Mutating a nanobody against a mycobacterial nucleoid-associated protein

The site on Mycobacteriaceae nucleoid-associated protein KDB45_05370 posed a mixed chemical problem: a glycine-rich loop, offering little besides backbone, lay next to a helix bearing both acidic and hydrophobic side chains. All structures and outcomes here were computed, with each effect judged by comparing modelled interfaces, and none was measured.

Target sequence: MQPGTPPGDPGHLGTFGQQVPPQGIQDLQAALAKAAQMQQALVEAQRKIAETEATGQAGGGLVQATLNGNGQVVSVRIDPQVVDPNDVETLQDLVVGALQDAAQNMRETVKAILGPVAAASGRPLPES

Starting nanobody: EVQLVESGGGLVQPGGSLRLSCAASGYTSSLKQMGWYRQAPGKGREFVAAIFRSDLTVYADSVKGRFTISRDNSKNTVYLQMNSLRAEDTAVYYCAAGSTGSSRYDYWGQGTQVTVSS

A model of the two together, with the target as the first chain:
């Protein structure tokens, strides 16, 4: 005789899902949902970075350079006032300076995009 | 390292003139440019003028034709001649210097006050 048979609840055999999960399953489901949330936030931040451009300046703005989030040089704009065949060194310095300023602005923008993600995950911000 | 010392600030009437000086000392051979920025009360720091090793000069639109940046033969002292001064030129003027062509300067002076007031 099987006296441990559950009392006659007809719905017991027909239950295909849980109406109220056990506490351990609810904790696991919450942890998985939080992990999925964190992963989604990281994917969105990476998408934002890839779409970002940063502009740098030299010579009071007479030379400007633009980088994208992939580190590619997108453009350089040079005002003709700084173009002198007898002074190529200054033009080279201005172009390099504008690119360096753009790279620093990109690092600051990336840090700002990653700040909320790092706070949500408890991870420190990347330095570069 | 480079140290920058500004001088020549003061009180002047509108339409008057002042000449600012910035003396650089230390490893000045590494400098590619020197310039002037200013900061009015409650505002951000604003570019005024810069001079490069080649003597190329650049100016903010707000000061073109009124201000002249120059350098002596030693290239360790930079001047800002300010003519036709206006009340809106009132600010602390900072000398700045950089070892690259970037507008992100490495060295700054402590500033000199210029006040244009009747």
């Amino acid at each position: 005789m099987q006296p441990g048979t559950p009392p006659g609840d007809p719905g017991h055999l027909g239950t295909f899902g849980q109406q109220v999960p056990p506490q351990g399953i609810q904790d696991l489901q919450a942890a998985l949902a939080k992990a999925a949330q964190m992963q989604q936030a990281l994917v969105e931040a990476q998408r934002k970075i890839a779409e970002t451009e940063a502009t740098g300046q030299a010579g009071g703005g007479l030379v400007q350079a633009t980088l994208n989030g992939n580190g590619q040089v997108v453009s350089v704009r040079i005002d003709p006032q700084v173009v002198d065949p007898n002074d190529v060194e200054t033009l080279q310095d201005l172009v390099v300076g504008a690119l360096q300023d753009a790279a620093q602005n990109m690092r600051e923008t990336v840090k700002a995009i990653l700040g909320p993600v790092a706070a949500a995950s408890g991870r420190p911000l990347p330095e570069s | 390292e480079v140290q920058l010392v500004e001088s020549g600030g003061g009180l002047v009437q509108p339409g008057g003139s002042l000449r600012l000086s910035c003396a650089a000392s230390g490893y000045t051979s590494s400098l590619k440019q020197m310039g002037w920025y200013r900061q009015a009360p409650g505002k951000g720091r604003e570019f005024v003028a810069a001079i490069f090793r080649s003597d190329l000069t650049v100016y903010a639109d707000s000061v073109k034709g009124r201000f002249t940046i120059s350098r002596d033969n030693s290239k360790n002292t930079v001047y800002l001649q300010m003519n036709s001064l206006r009340a809106e030129d009132t600010a602390v003027y900072y000398c700045a210097a950089g070892s690259t062509g970037s507008s992100r300067y490495d060295y700054w002076g402590q500033g000199t006050q210029v006040t244009v007031s009747s």

Numbering runs sequentially along each chain, without an antibody scheme. All mutations were in the nanobody, and each design was built on and compared with the best so far, called the working design.

At the start, nanobody CDR1 supplied Lys32, CDR2 supplied Phe52, Ser54, Leu56 and Val58, and CDR3 supplied Ser102, Ser103 and Arg104 to the interface. Framework Phe47 rested on target Gly60.

Design 1. Lys32Tyr+Phe52Gln+Arg104Gln was a far poorer predicted binder. Lys32 had formed a salt bridge with target Asp93, Phe52 had packed against target Gly59, Thr90 and Leu94, and Arg104 had paired with target Asp101 and Glu108. Removing two positive charges and an aromatic ring plausibly cost too much, but no reliable pose emerged to apportion the blame.

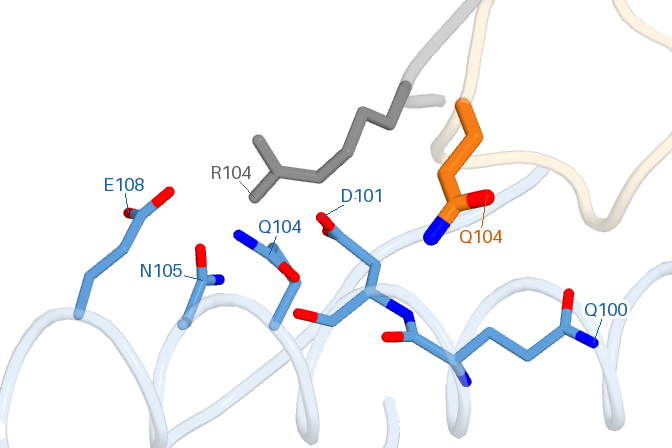
Arg104Gln overlaid on the earlier pose near target Asp101 and Glu108, with the old side chain gray, the new one orange and target residues blue. Only one of the repeated predictions is pictured each time, with dashes for its possible hydrogen bonds; some don't hold up in repeat predictions, and the text doesn't count them.

Design 2. Phe52Leu+Ser102Asp+Ser103Ala ranked worse, and its placement was uncertain. Leucine offered less surface than the Phe52 ring, aspartate put a charge where Ser102 had lain against target Gly97, and alanine lacked the hydroxyl with which Ser103 had bonded to the target Gln57 backbone. Any of these could have mattered.

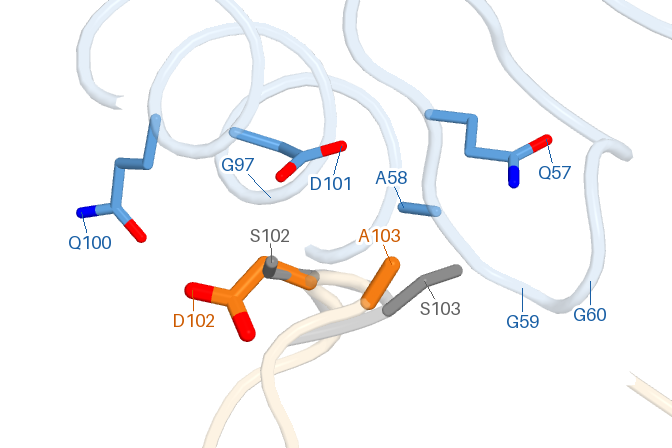
Ser103Ala and Ser102Asp with target Gln57, Gly97 and Asp101.

Design 3. Gly101Val+Ser102Lys came out behind in the prediction. Gly101 had only grazed the target's loop and helix, while Ser102 sat against target Gly97. Two larger neighbors may have crowded CDR3, though the model gave no dependable pose to check.

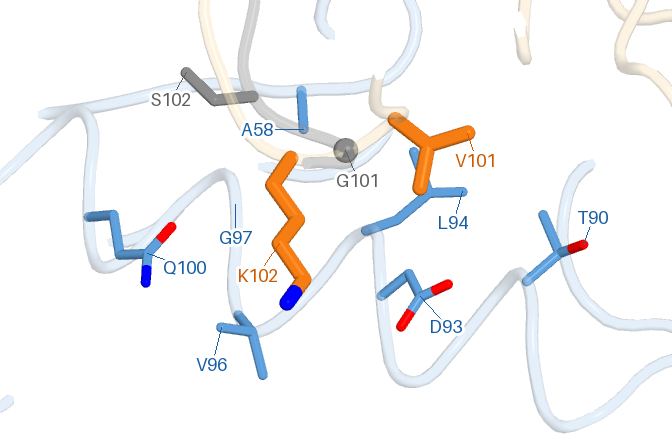
Gly101Val and Ser102Lys with target Asp93, Leu94 and Gly97.

Design 4. Asp55Gly+Ser99Thr+Ser103Asp was predicted to improve binding and became the working design. Positions 55 and 99 made no steady contact before or after. Asp103 kept the backbone-to-backbone hydrogen bond with target Gln57, packed on target Gln57, Ala58 and Gly60, and hydrogen-bonded to the backbone of target Gly59, Gly60 and Gly61. A carboxylate suits a loop of exposed NH groups, making Asp103 the likeliest contributor, although it was not tested alone.

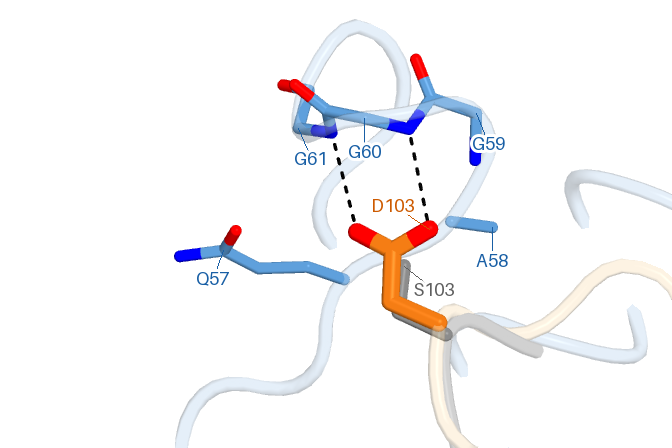
Ser103Asp beside target residues Gln57 through Gly61.

Design 5. Lys32Gly+Ser54Ile+Thr100Pro ranked much worse and could not be placed with confidence. The mutations removed the lysine that paired with target Asp93 and the hydroxyl that bonded to target Asp87 and Thr90. Thr100 had only brushed target Gln100, but proline could have distorted the CDR3 backbone.

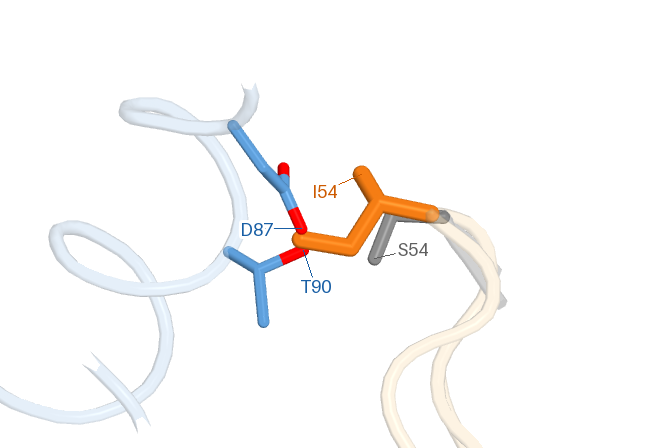
Ser54Ile overlaid on the earlier pose beside target Asp87 and Thr90.

Design 6. Ser54Glu+Gly101Asn+Ser102Lys was expected to hurt binding badly. Glutamate brought negative charge to a position that had hydrogen-bonded to target Asp87, and both small CDR3 residues facing the helix grew. Repulsion and crowding were reasonable suspects, but no trustworthy pose was found.

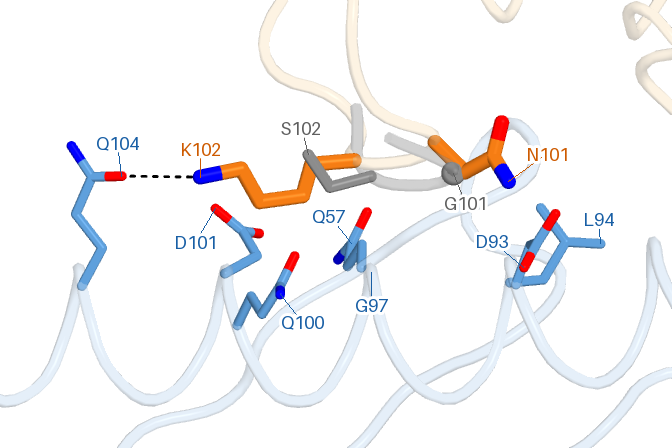
Ser102Lys and Gly101Asn with target Asp93, Gly97 and Gln100.

Design 7. Lys32Arg+Ser54Asp was a poorer predicted binder. Arg32 retained the salt bridge to target Asp93 but lost the lysine's packing. Asp54 still bonded to target Thr90, yet the hydrogen bond to target Asp87 gave way to two negative charges close together, a likely penalty.

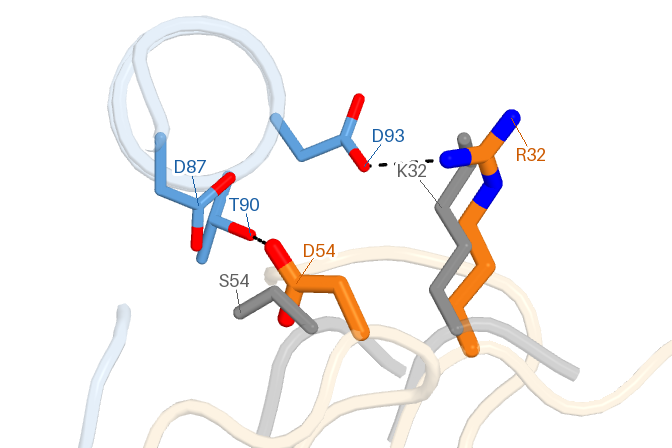
Ser54Asp and Lys32Arg with target Asp87, Thr90 and Asp93.

Design 8. Thr100Ile+Asp103Ser was predicted to impair binding. Ile100, like threonine, scarcely reached target Gln100. Ser103 held on to target Gln57 but gave up the aspartate's bonds to target Gly59, Gly60 and Gly61. A new backbone bond from nanobody Gly101 to target Gly59 apparently did not compensate.

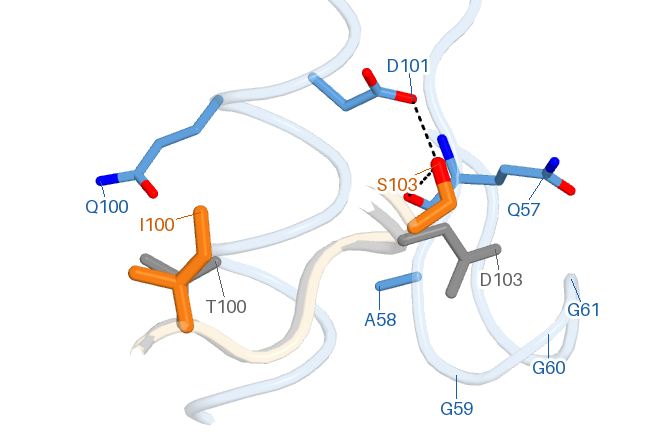
Asp103Ser and Thr100Ile with target Gln57 through Gly61 and Gln100.

Design 9. Ser54Ile alone ranked about level with the working design and was not kept. Hydrogen bonds to target Asp87 and Thr90 were traded for packing on Asp87. Those bonds therefore seemed replaceable, and this mutation by itself was unlikely to explain design 5.

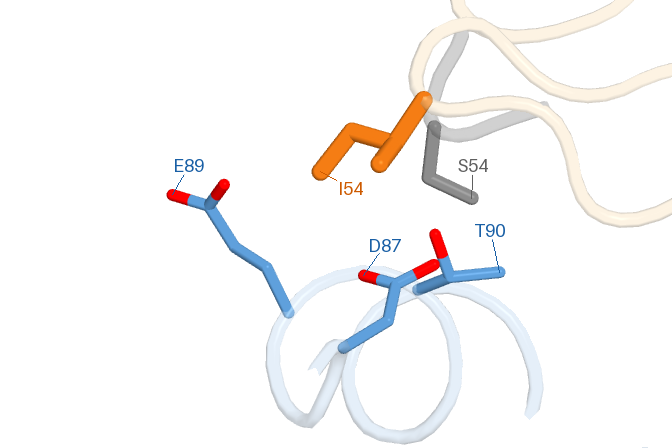
Ser54Ile with target Asp87, Glu89 and Thr90.

Design 10. Gly101Lys ranked worse. The new lysine packed on target Asp93 and formed a salt bridge with it, but nanobody Lys32 lost those same contacts. One lysine seemed merely to displace the other, and a new hydrogen bond from the nanobody Tyr59 backbone to target Gln81 did not rescue the design.

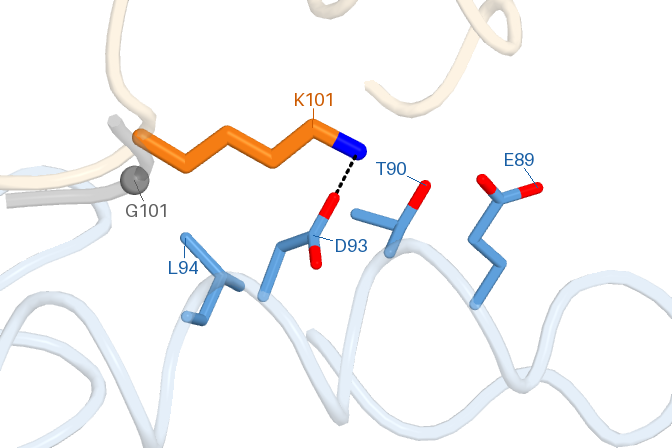
Gly101Lys with target Thr90, Asp93 and Leu94.

Design 11. Lys32Arg+Gly101Asp+Asp103Tyr fell far behind in the prediction, with no convincing pose. Arginine could in principle still pair with target Asp93, but an aspartate at nanobody position 101 risked repelling that residue. Tyrosine also replaced the compact carboxylate at the target's glycine loop with a bulky ring.

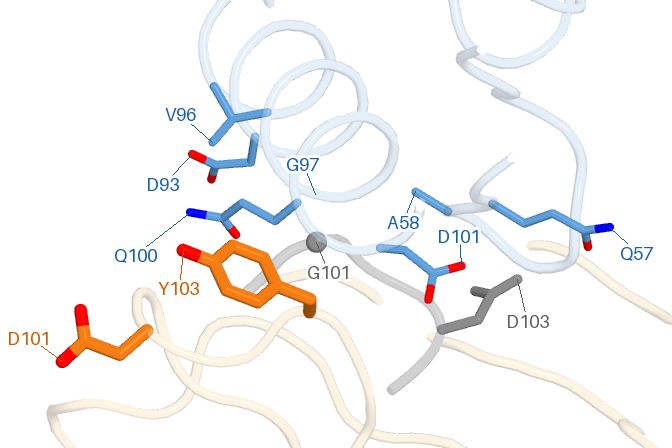
Asp103Tyr and Gly101Asp overlaid on the earlier pose near target Gln57, Ala58 and Asp93.

Design 12. Phe52His+Asp103Val was a much poorer predicted binder. Histidine put a more polar ring where Phe52 had packed on target Leu94, and valine's side chain could not accept hydrogen bonds from the target's glycine loop. With the pose unresolved, neither explanation could be confirmed.

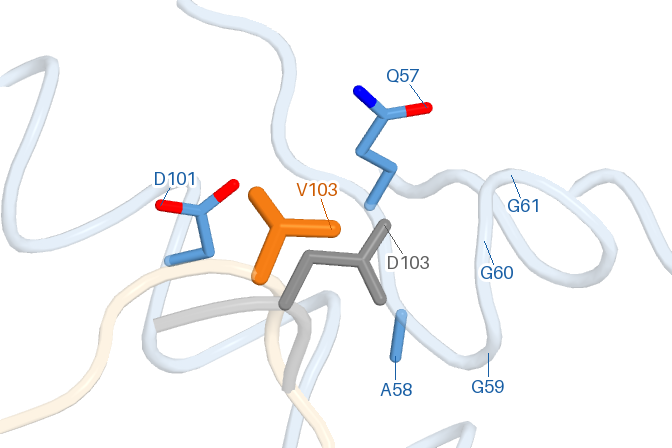
Asp103Val with target Gln57 through Gly61.

Design 13. Gly101Leu came out ahead in the prediction and became the working design. Where glycine had made only glancing contact, leucine packed on target Asp93 and Leu94 and formed a backbone-to-backbone hydrogen bond with target Gly59. Nanobody Lys32 stopped packing on target Asp93. Covering hydrophobic helix surface, including the Leu94 that lysine had not packed on, probably outweighed that loss.

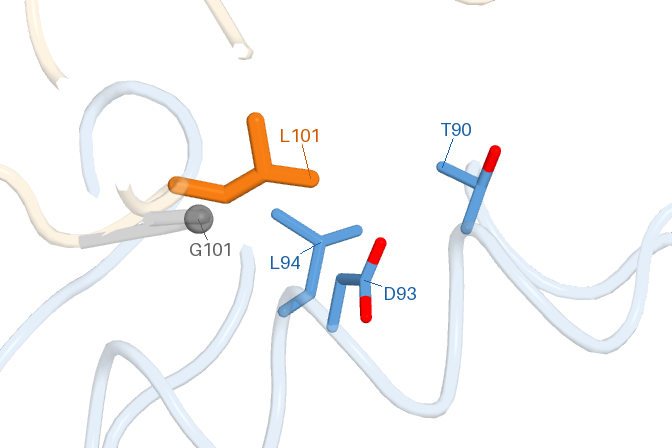
Gly101Leu with target Thr90, Asp93 and Leu94.

Design 14. Leu56Phe+Leu101Ile was expected to hurt. Phe56 packed on target Val82 and Thr90, where leucine had only skimmed Val82, and nanobody Val58 gained contact with target Gly59. Ile101, however, kept only target Asp93, losing Leu94 and the Gly59 backbone bond. Branching nearer the backbone may have fitted less well, though the two mutations were not separated.

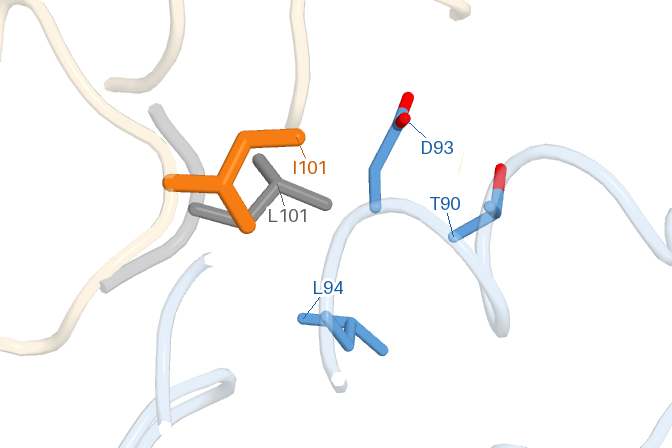
Leu101Ile with target Thr90, Asp93 and Leu94.

Design 15. Ser102Lys+Asp103Ser ranked far worse and yielded no credible pose. Serine again removed the carboxylate from the target's glycine loop, while lysine put a long chain where Ser102 had met target Gly97. The drop exceeded that in design 8, hinting that Lys102 added a cost, although the backgrounds differed.

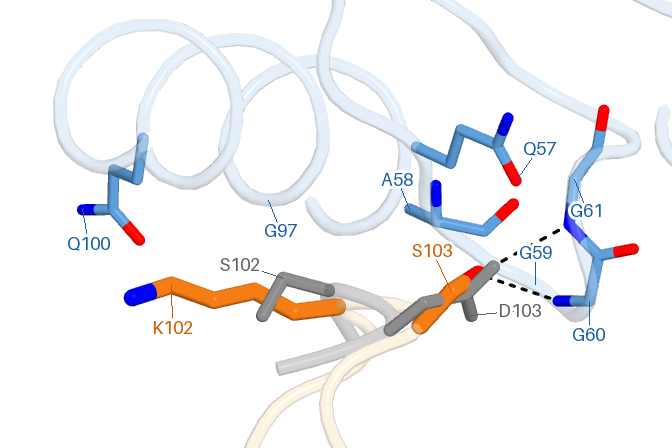
Asp103Ser and Ser102Lys with target Gln57 through Gly61 and Gly97.

Design 16. Arg53Asn+Thr57Ser was a better predicted binder, so both mutations were carried forward. Neither CDR2 position touched the target steadily before or after, and the contacts did not explain the gain.

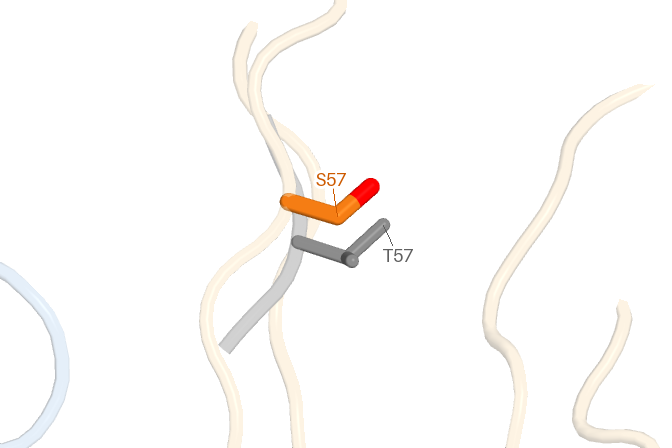
Thr57Ser, with no target residue close enough to be drawn.

Design 17. Asp103Asn+Arg104Gln was predicted to impair binding severely. Asn103 kept most of the loop contacts but lost the bond to target Gly61 and the packing on Gly60. Gln104 hydrogen-bonded to target Asp101, but the salt bridges to target Asp101 and Glu108 and the bond to target Asn105 disappeared. Nanobody Phe52 and Ser54 also let go of target Thr90. Similar neutral side chains were apparently poor substitutes for this pair of charges.

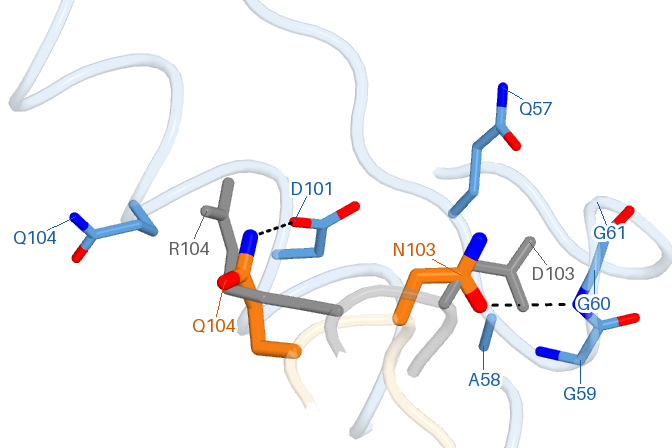
Asp103Asn and Arg104Gln with target Gly59, Gly60, Gly61, Asp101 and Gln104.

Design 18. Leu56Gln+Tyr59Leu ranked better and was kept. Leu56 had by then only grazed target Thr90, whereas Gln56 lightly touched target Gln81, Val82, Asp87 and Thr90. Position 59 had no steady contact either way. Nanobody Ser54 regained its hydrogen bond to target Asp87 and framework Lys64 gained one to target Gln81, while Leu101 lost its backbone bond to target Gly59. The benefit may have come from a small shift in how the nanobody sat.

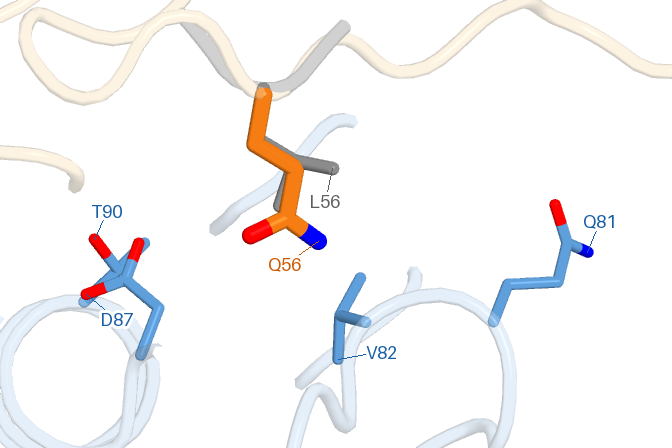
Leu56Gln with target Gln81, Val82, Asp87 and Thr90.

Design 18 was the best overall, carrying Arg53Asn+Asp55Gly+Leu56Gln+Thr57Ser+Tyr59Leu+Ser99Thr+Gly101Leu+Ser103Asp. It was a far better predicted binder than the start, though confidence in its modelled interface was only moderate.

Final nanobody: EVQLVESGGGLVQPGGSLRLSCAASGYTSSLKQMGWYRQAPGKGREFVAAIFNSGQSVLADSVKGRFTISRDNSKNTVYLQMNSLRAEDTAVYYCAAGTTLSDRYDYWGQGTQVTVSS

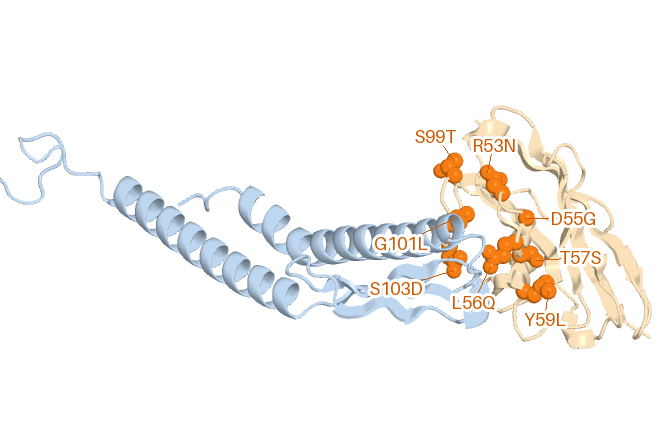
The final complex, with the target pale blue, the nanobody pale orange and side chains that differ from the start as orange spheres.

The predictions favored a binder anchored by four neighboring CDR3 residues: leucine at 101 against target Asp93 and Leu94, a small serine at 102 over target Gly97, aspartate at 103 bonding to the backbone of target Gly59 through Gly61, and arginine at 104 pairing with target Asp101 and Glu108. Of these, only the leucine was supported by a single mutation.

Around that core, they favored hydrophobic packing from Phe52 on target Thr90 and Leu94, Val58 on target Gly59 and Leu62, and Phe47 on target Gly60. Ser54 and Lys64 added hydrogen bonds at the edge, although position 54 also tolerated isoleucine. Lys32 no longer figured among the final contacts.

The predictions argued against a lysine at 101 competing for target Asp93. Less directly, since these mutations came in combinations, they disfavored an acid at 54 beside target Asp87, a large or charged residue at 102, replacing Phe52, and giving up the charges at 103 and 104.